The target was an antitoxin Xre-like helix-turn-helix domain-containing protein from Pseudomonadota: MPVAIQAQDFSKSQCAAGLRTALNILDKWKASSEQACQILRISRSTYTRAKQRDSEWAVGLDFDQMQRISLVLNIHAALRLVFDNPENVYGFPSMENRNEFFNGRAPLDIMAQGDMISLYETFRRIDALRGAQW

The starting design was a 77-residue minibinder: QPRESLEDLLIRFAKKFGVDEEVAELFLGNASDSDDEDNILVFFFFYFGFRVDTYDFYSSSSDDEIETIRRFIRAIQ

Here is the predicted structure of the unmutated complex.
Amino acid sequence: MPVAIQAQDFSKSQCAAGLRTALNILDKWKASSEQACQILRISRSTYTRAKQRDSEWAVGLDFDQMQRISLVLNIHAALRLVFDNPENVYGFPSMENRNEFFNGRAPLDIMAQGDMISLYETFRRIDALRGAQW
Amino acid sequence: QPRESLEDLLIRFAKKFGVDEEVAELFLGNASDSDDEDNILVFFFFYFGFRVDTYDFYSSSSDDEIETIRRFIRAIQ
């Protein structure tokens, strides 16, 4: 029996702040609008509205969308720990990667498959680069 | 007595709890006119939310983290 954290604890303007933060990061990674919508599981209309700087816009997010936002934030944080050069921090997600998990695809392409496992595993693989895992 | 800006407070909080400063600053740029404590708590929930498969986040650990953050905010103000 899953216990879900209710998005009702956040105001819609607070949810909008989280969503816009994830979208700022996705823009730095050069994600397309389609990729961003697949990663965050949002509609194109939500994407468009979030990128407008309308301070009165608000959005309700469910638990899955909030976890996706959280993963985007943490992937970016992990990249900043792994790389010193901003060009590598922002560019790594769009670079083809020969690692066995990425298998010649860019991390952003894997993230944009739309399932939570792909997004979470991308985080884990990037985060593991911090420790030089054996 | 000097007052620390919300940005400076969040940067010190980020260093204390090991969160990325750029992510914290991006969130602040998108935060509404909410109270400073509320903005920091909301950031905390988004930043640490992926650590929850649903059960672990709902456990007592998240309540302890929230209270720790509140005590920290009050201690440095």

The site was mostly helical. The binder's second helix lay along target residues 17 to 28 and reached His76, while its third faced Phe10 and the stretch from Met66 to Ala77. All structures and effects described here were computed, and none was checked by experiment. Each mutant was compared with the template, the best design up to that point. Below, substituted residues belong to the binder and their contact partners to the target.

The first mutant was Glu22→Met + Tyr58→Trp. Glu22 had formed a salt bridge with Arg80 and hydrogen bonds with His76 and Tyr90, and Tyr58 had rested on Ala4 and Ile5. The predicted change in binding was a decrease. The binder shifted, Met22 found no steady partner and Trp58 only grazed Ala4, so either loss could have contributed.

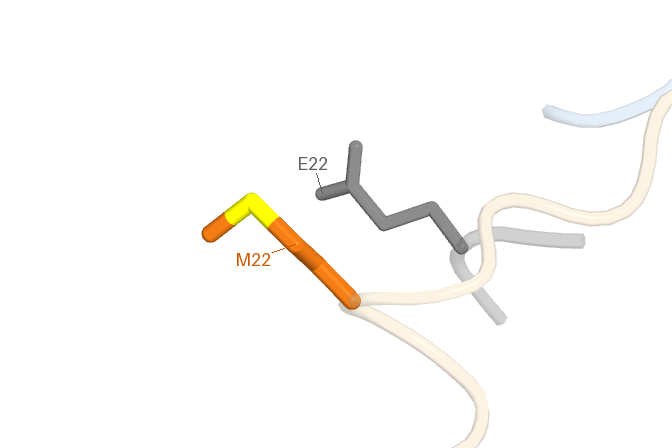
Glu22→Met, with no target residue near enough to draw; close-ups show old side chains in gray, new ones in orange and target residues in blue. These views use one predicted model apiece and draw its polar contacts as dashes; some don't hold up in repeat predictions, and the text doesn't count them.

In Phe45→Tyr + Tyr47→Met, the original residues had touched Phe10 and Ala77, respectively, with Tyr47 also making backbone hydrogen bonds to Ser70 and Asn74. What this pair did to predicted binding was leave it about the same, and the template was kept. In a shifted pose, Tyr45 added Ile5 and Met47 lay against Leu73 and Asn74, perhaps offsetting packing lost elsewhere.

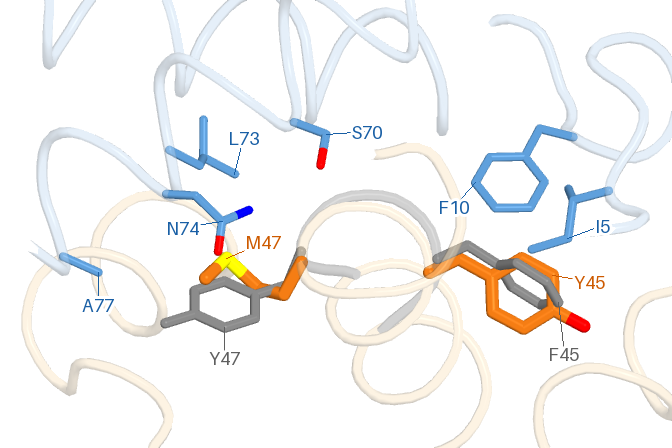
Phe45→Tyr + Tyr47→Met with target Ile5, Phe10, Leu73 and Asn74.

Phe46→Val + Tyr55→Ile replaced a ring seated among Phe10, Cys15, Gly18, Met66 and Ile69, and a tyrosine with no steady contact. With these included, the binder was predicted to fall far short of the template. No reliable complex emerged. Valine was probably too short for that hydrophobic pocket.

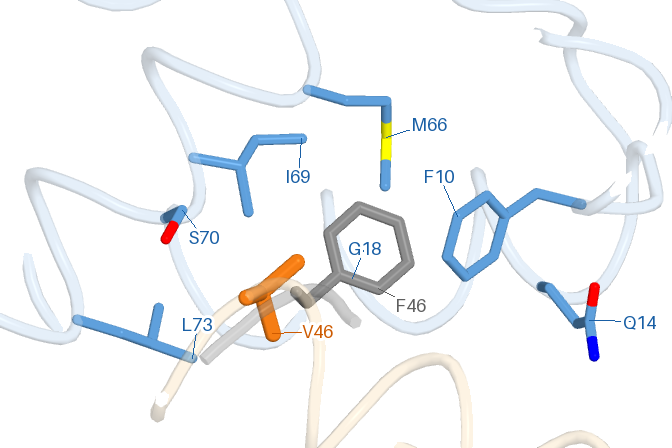
Phe46→Val with target Phe10, Gly18, Met66 and Ile69.

Glu22→Trp + Phe50→His altered the glutamate paired with Arg80 and a ring lying against Ser70, Leu71, Asn74 and Phe123. The computed effect on binding was a large decrease, and the binder's position became uncertain. Histidine's smaller, more polar ring may have covered this surface poorly, although the glutamate's bonds were also forfeited.

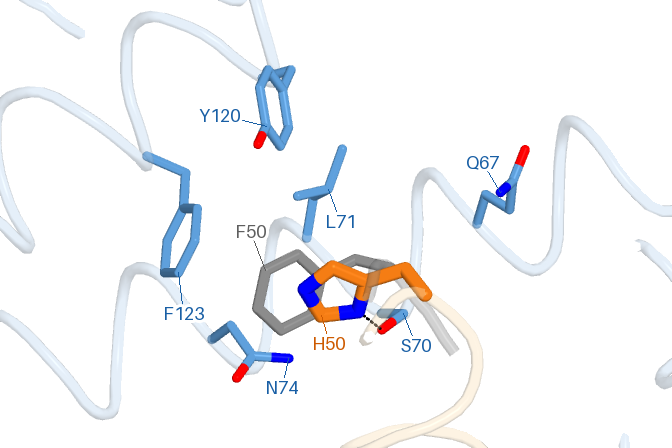
Phe50→His with target Ser70, Leu71, Asn74 and Phe123.

Asp20→Gln + Phe50→Asn changed the same ring and a loop aspartate that touched Ala77 and formed a salt bridge with Arg80. The pair greatly weakened predicted binding, leaving no dependable pose. Neutral amides could presumably replace neither the charge nor the broad nonpolar face.

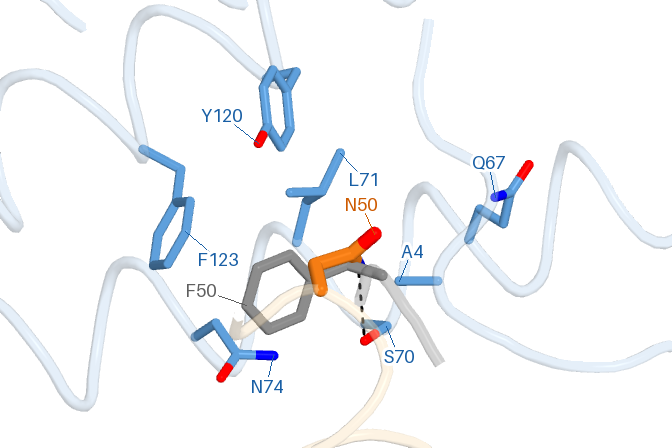
Phe50→Asn with target Ser70, Leu71, Asn74 and Phe123.

Ala31→Ile + Phe46→Val involved an alanine that brushed Ala17 and, again, the ring in the hydrophobic pocket. This binder was expected to trail the template badly and could not be placed with confidence. A similar result with a different accompanying substitution implicated Val46.

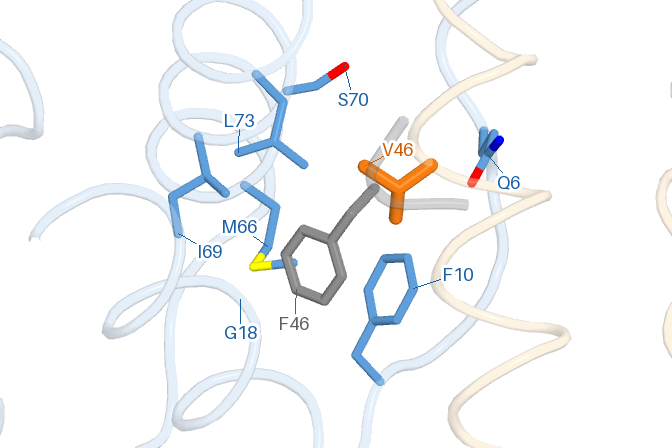
Phe46→Val with target Phe10, Met66, Ile69 and Leu73.

In Asn30→Ala + Ser32→Ala, the asparagine had contacted Ala17 and Arg20 and hydrogen-bonded to Thr21 and Asn24, whereas the serine had no steady partner. The modelled change in binding was a steep drop, with no reliable pose. Removing the amide seemed the likelier cause, since a methyl group cannot form hydrogen bonds.

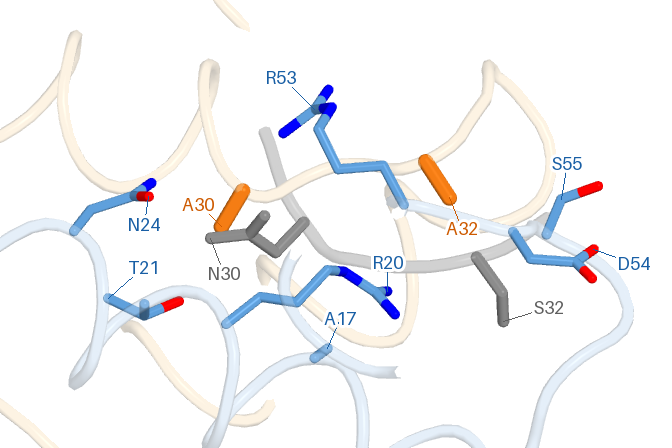
Asn30→Ala + Ser32→Ala with target Ala17, Arg20, Thr21 and Asn24.

Asp53→Asn + Phe57→Arg changed third-helix residues that had made no steady target contact. What they did to predicted binding was strengthen it, and this mutant became the template. Both new side chains lay against Phe63 and hydrogen-bonded to Gln67, suggesting that hydrogen-bond donors suited this spot. The binder also shifted, bringing its Phe50 onto target Phe10 and its Arg51 onto target Asn74. Binder Glu22 lost its salt bridge with Arg80, which was therefore apparently dispensable.

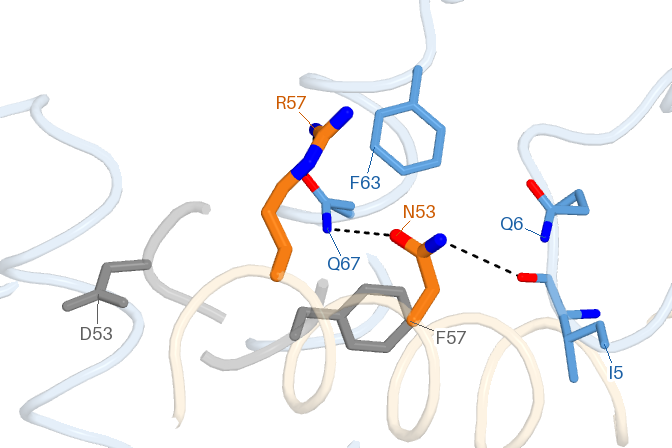
Asp53→Asn + Phe57→Arg with target Phe63 and Gln67.

In Leu26→Ile + Gln77→Arg, the leucine now rested on Thr21 and Asn24, and the terminal glutamine had no steady partner. Carrying these, the binder was predicted to underperform the template by a wide margin. Ile26 kept the same partners and Arg77 gained none. Some third-helix packing disappeared, but the local contacts did not explain why.

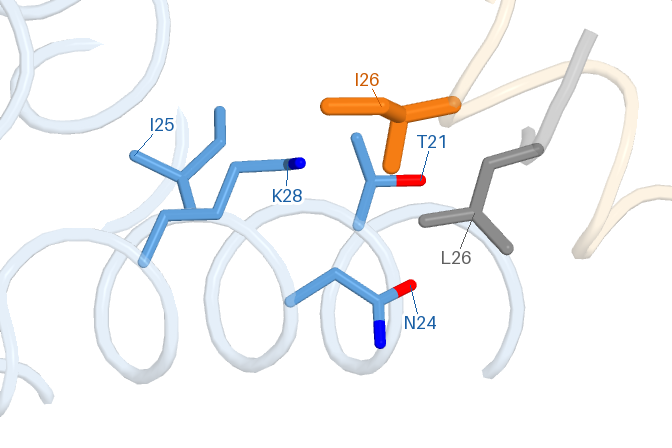
Leu26→Ile with target Thr21, Asn24, Ile25 and Lys28.

Gly18→Asn + Gly49→Tyr gave side chains to glycines that had made a backbone hydrogen bond to Arg80 and skimmed Ile5, respectively. The predicted effect on binding was a decrease. Asn18 exchanged its bond for contact with Leu81, and Tyr49 spread over Ile5, Phe63, Met66 and Gln67. However, binder Arg51 and Thr54 lost their packing on target Asn74 and Leu71. The added ring may have displaced the helix, illustrating that new contacts can cost existing ones.

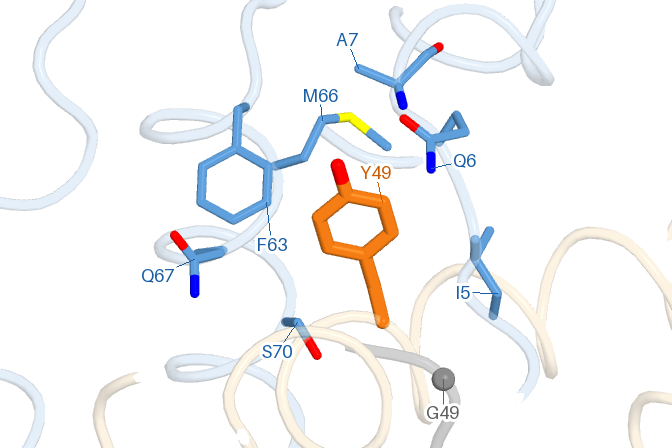
Gly49→Tyr with target Ile5, Phe63, Met66 and Gln67.

Phe27→Asn + Asn53→Met replaced a ring covering Ala17, Gly18 and Thr21 and the amide bonded to Gln67. Together they sharply weakened modelled binding, and no credible pose remained. Small target residues leave room for a flat ring, which asparagine probably could not fill, and methionine was ill suited to preserve the hydrogen bond.

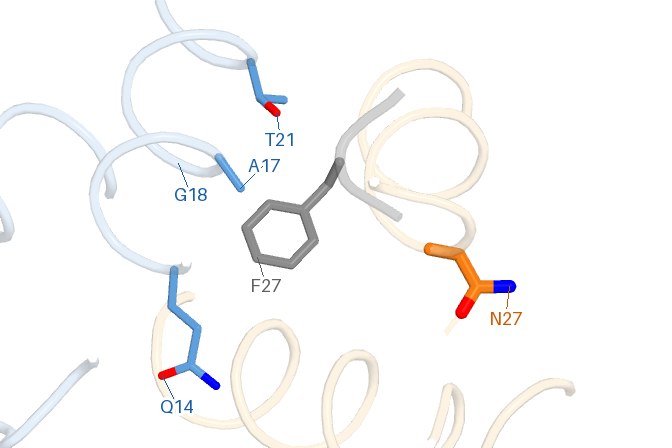
Phe27→Asn with target Ala17, Gly18 and Thr21.

Leu26→Val + Asp33→Pro changed the leucine on Thr21 and Asn24 and a loop residue without steady contacts. With both present, the binder was predicted to outbind the template, which it replaced. Val26 retained the same partners and Pro33 gained none, so contacts did not account for the improvement. Proline may have stiffened the loop, but its effect was not isolated.

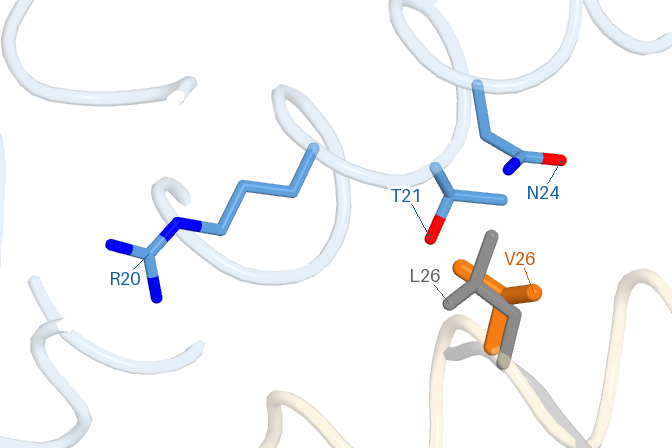
Leu26→Val with target Arg20, Thr21 and Asn24.

In Glu21→Leu + Phe46→Met, the glutamate had no steady partner, while the ring sat among Phe10, Gly18, Met66 and Ile69. The computed change in binding was a large decrease, without a trustworthy pose. Methionine is longer than valine but flexible, so the pocket seemed to require aromatic shape as well as hydrophobicity.

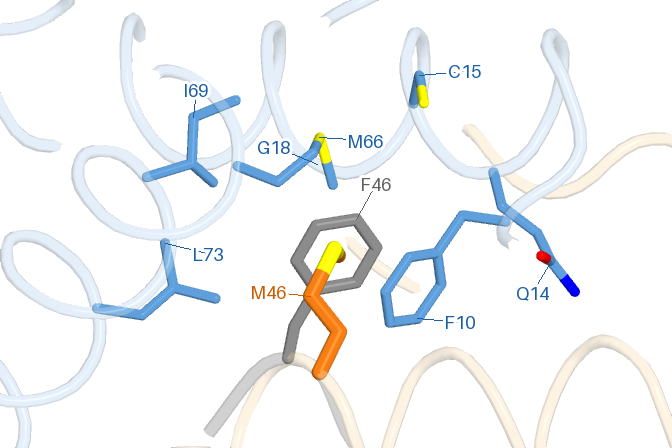
Phe46→Met with target Phe10, Gly18, Met66 and Ile69.

Gly29→Glu + Gly49→Tyr replaced one glycine lacking steady contacts and another that skimmed Ile5. Their effect was to weaken predicted binding severely, leaving the pose unresolved. Crowding by Tyr49 was plausible, though Glu29 might have added to the loss.

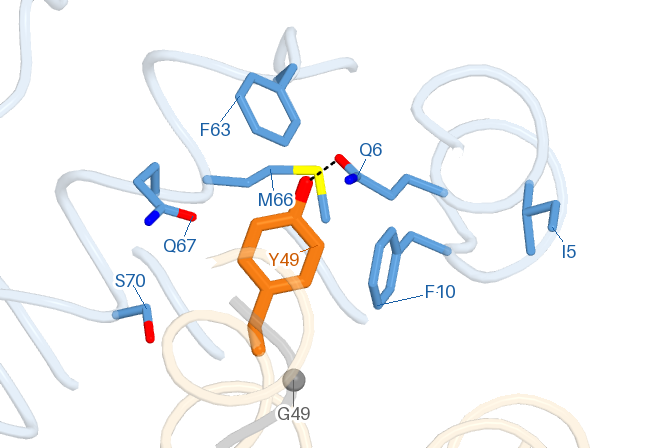
Gly49→Tyr with target Ile5, Phe63, Met66 and Gln67.

Gly49→Tyr + Phe50→Gln changed that glycine and its neighbor, whose ring now lay against Phe10, Phe63, Met66, Gln67 and Ser70. So modified, the binder was expected to lag far behind the template. No reliable complex formed, perhaps because the pair added bulk at a close approach while removing a well-seated ring.

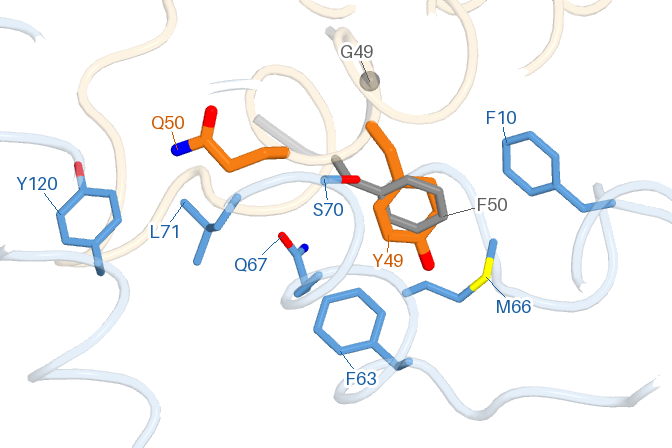
Gly49→Tyr + Phe50→Gln with target Phe10, Phe63, Met66 and Gln67.

Val26→Ile + Phe50→Gln altered the same ring and the valine on Thr21 and Asn24. The predicted change in binding was a large decline. In a shifted pose, Ile26 also reached Lys28, while Gln50 hydrogen-bonded to Gln67 and touched Leu71 but left Phe10, Phe63 and Met66. Polar bonding apparently could not compensate for hydrophobic packing, although Ile26 had also appeared in an earlier poorly rated mutant.

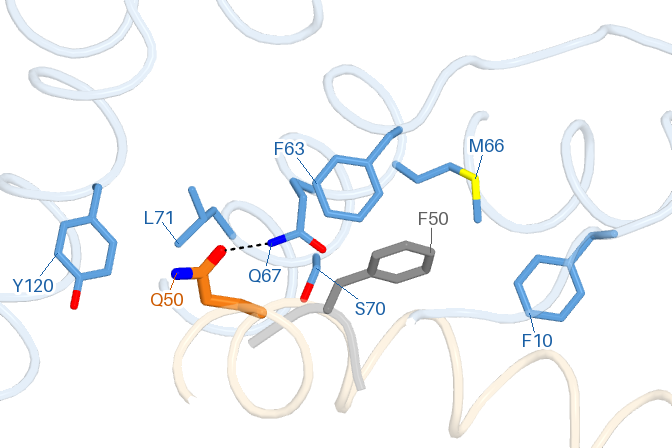
Phe50→Gln with target Phe10, Phe63, Met66, Gln67 and Leu71.

Ser32→Tyr + Phe50→Gln combined replacement of that ring with a change to a serine that brushed Ser13. What this did to computed binding was weaken it greatly, with no dependable pose. Losing the hydrophobic ring was again the simplest explanation.

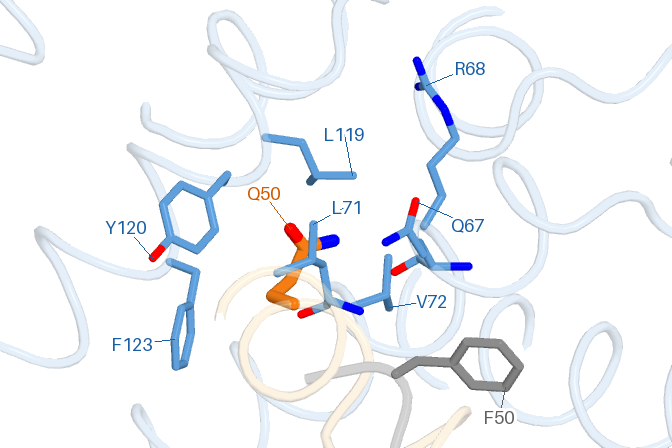
Phe50→Gln with target Gln67, Leu71, Tyr120 and Phe123.

Gly49→Tyr + Ile76→Leu involved the glycine near Ile5 and a fourth-helix residue with no steady target contact. With this pair, the binder was predicted to do far worse than the template, and its placement was uncertain. Because the accompanying substitution was conservative, suspicion fell on the bulk of Tyr49.

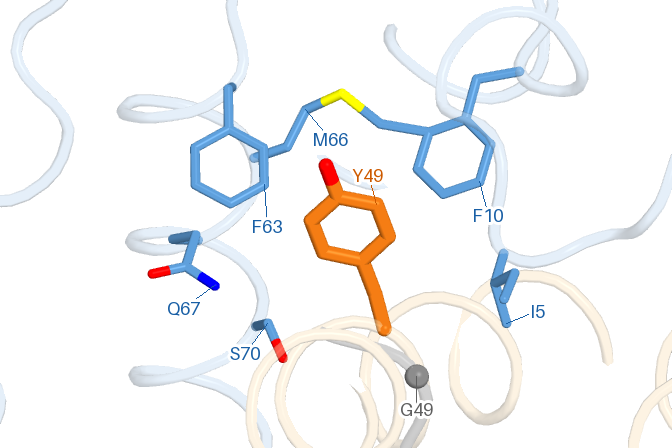
Gly49→Tyr with target Ile5, Phe10, Phe63 and Met66.

In Ala31→Ser + Tyr47→Gln, the alanine had grazed Ala17, and the tyrosine had lain against Leu73 and Asn74, with backbone hydrogen bonds to Ser70 and Asn74. The modelled effect on binding was a large decrease, leaving no reliable pose. Since methionine had been tolerated at position 47, nonpolar surface probably mattered there, though Ser31 could not be excluded.

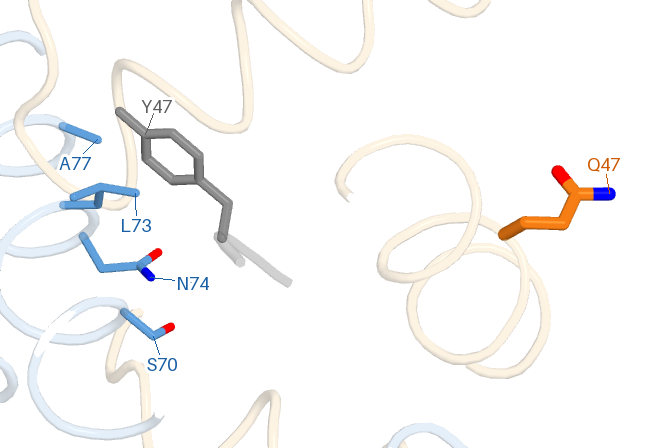
Tyr47→Gln with target Ser70, Leu73, Asn74 and Ala77.

The best design overall carried Leu26→Val + Asp33→Pro + Asp53→Asn + Phe57→Arg: QPRESLEDLLIRFAKKFGVDEEVAEVFLGNASPSDDEDNILVFFFFYFGFRVNTYDRYSSSSDDEIETIRRFIRAIQ

It had a confidently modelled interface and was predicted to bind far better than the starting design. Its Asn53 still touched target Phe63, but Arg57 no longer made a steady contact. Binder Thr54 now supplied the hydrogen bond to target Gln67, and binder Tyr58 lay on target Met116, Ile117 and Tyr120.

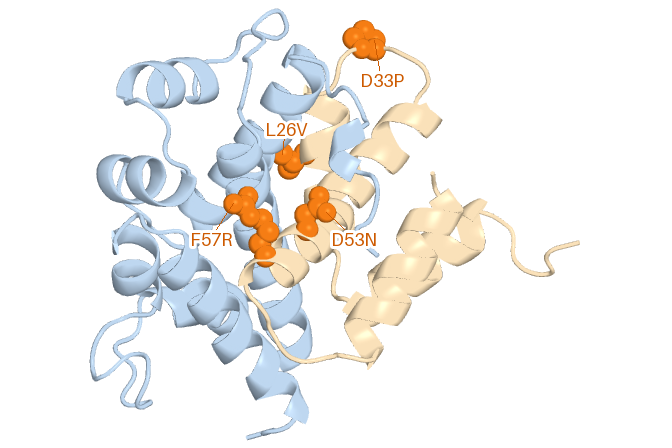
The final complex, with the target in pale blue, the binder in pale orange and side chains that differ from the start as orange spheres.

Although substitutions were only tested in pairs, the predictions favored a binder anchored by Phe46 and Phe50 on the hydrophobic surface around target Phe10, Phe63, Met66 and Ile69. They supported glycine at binder position 49, and tyrosine or methionine at 47 against target Leu73. On the binder's second helix, they favored a ring at 27 over target Ala17 and Gly18, a hydrogen-bonding amide at 30 and, tentatively, valine at 26 with proline in the following loop. Hydrogen-bond donors near target Gln67 and an acidic group near target Arg80 also appeared suitable. The changes to avoid were nonaromatic residues at binder position 46, polar ones at 50, tyrosine at 49 and probably isoleucine at 26.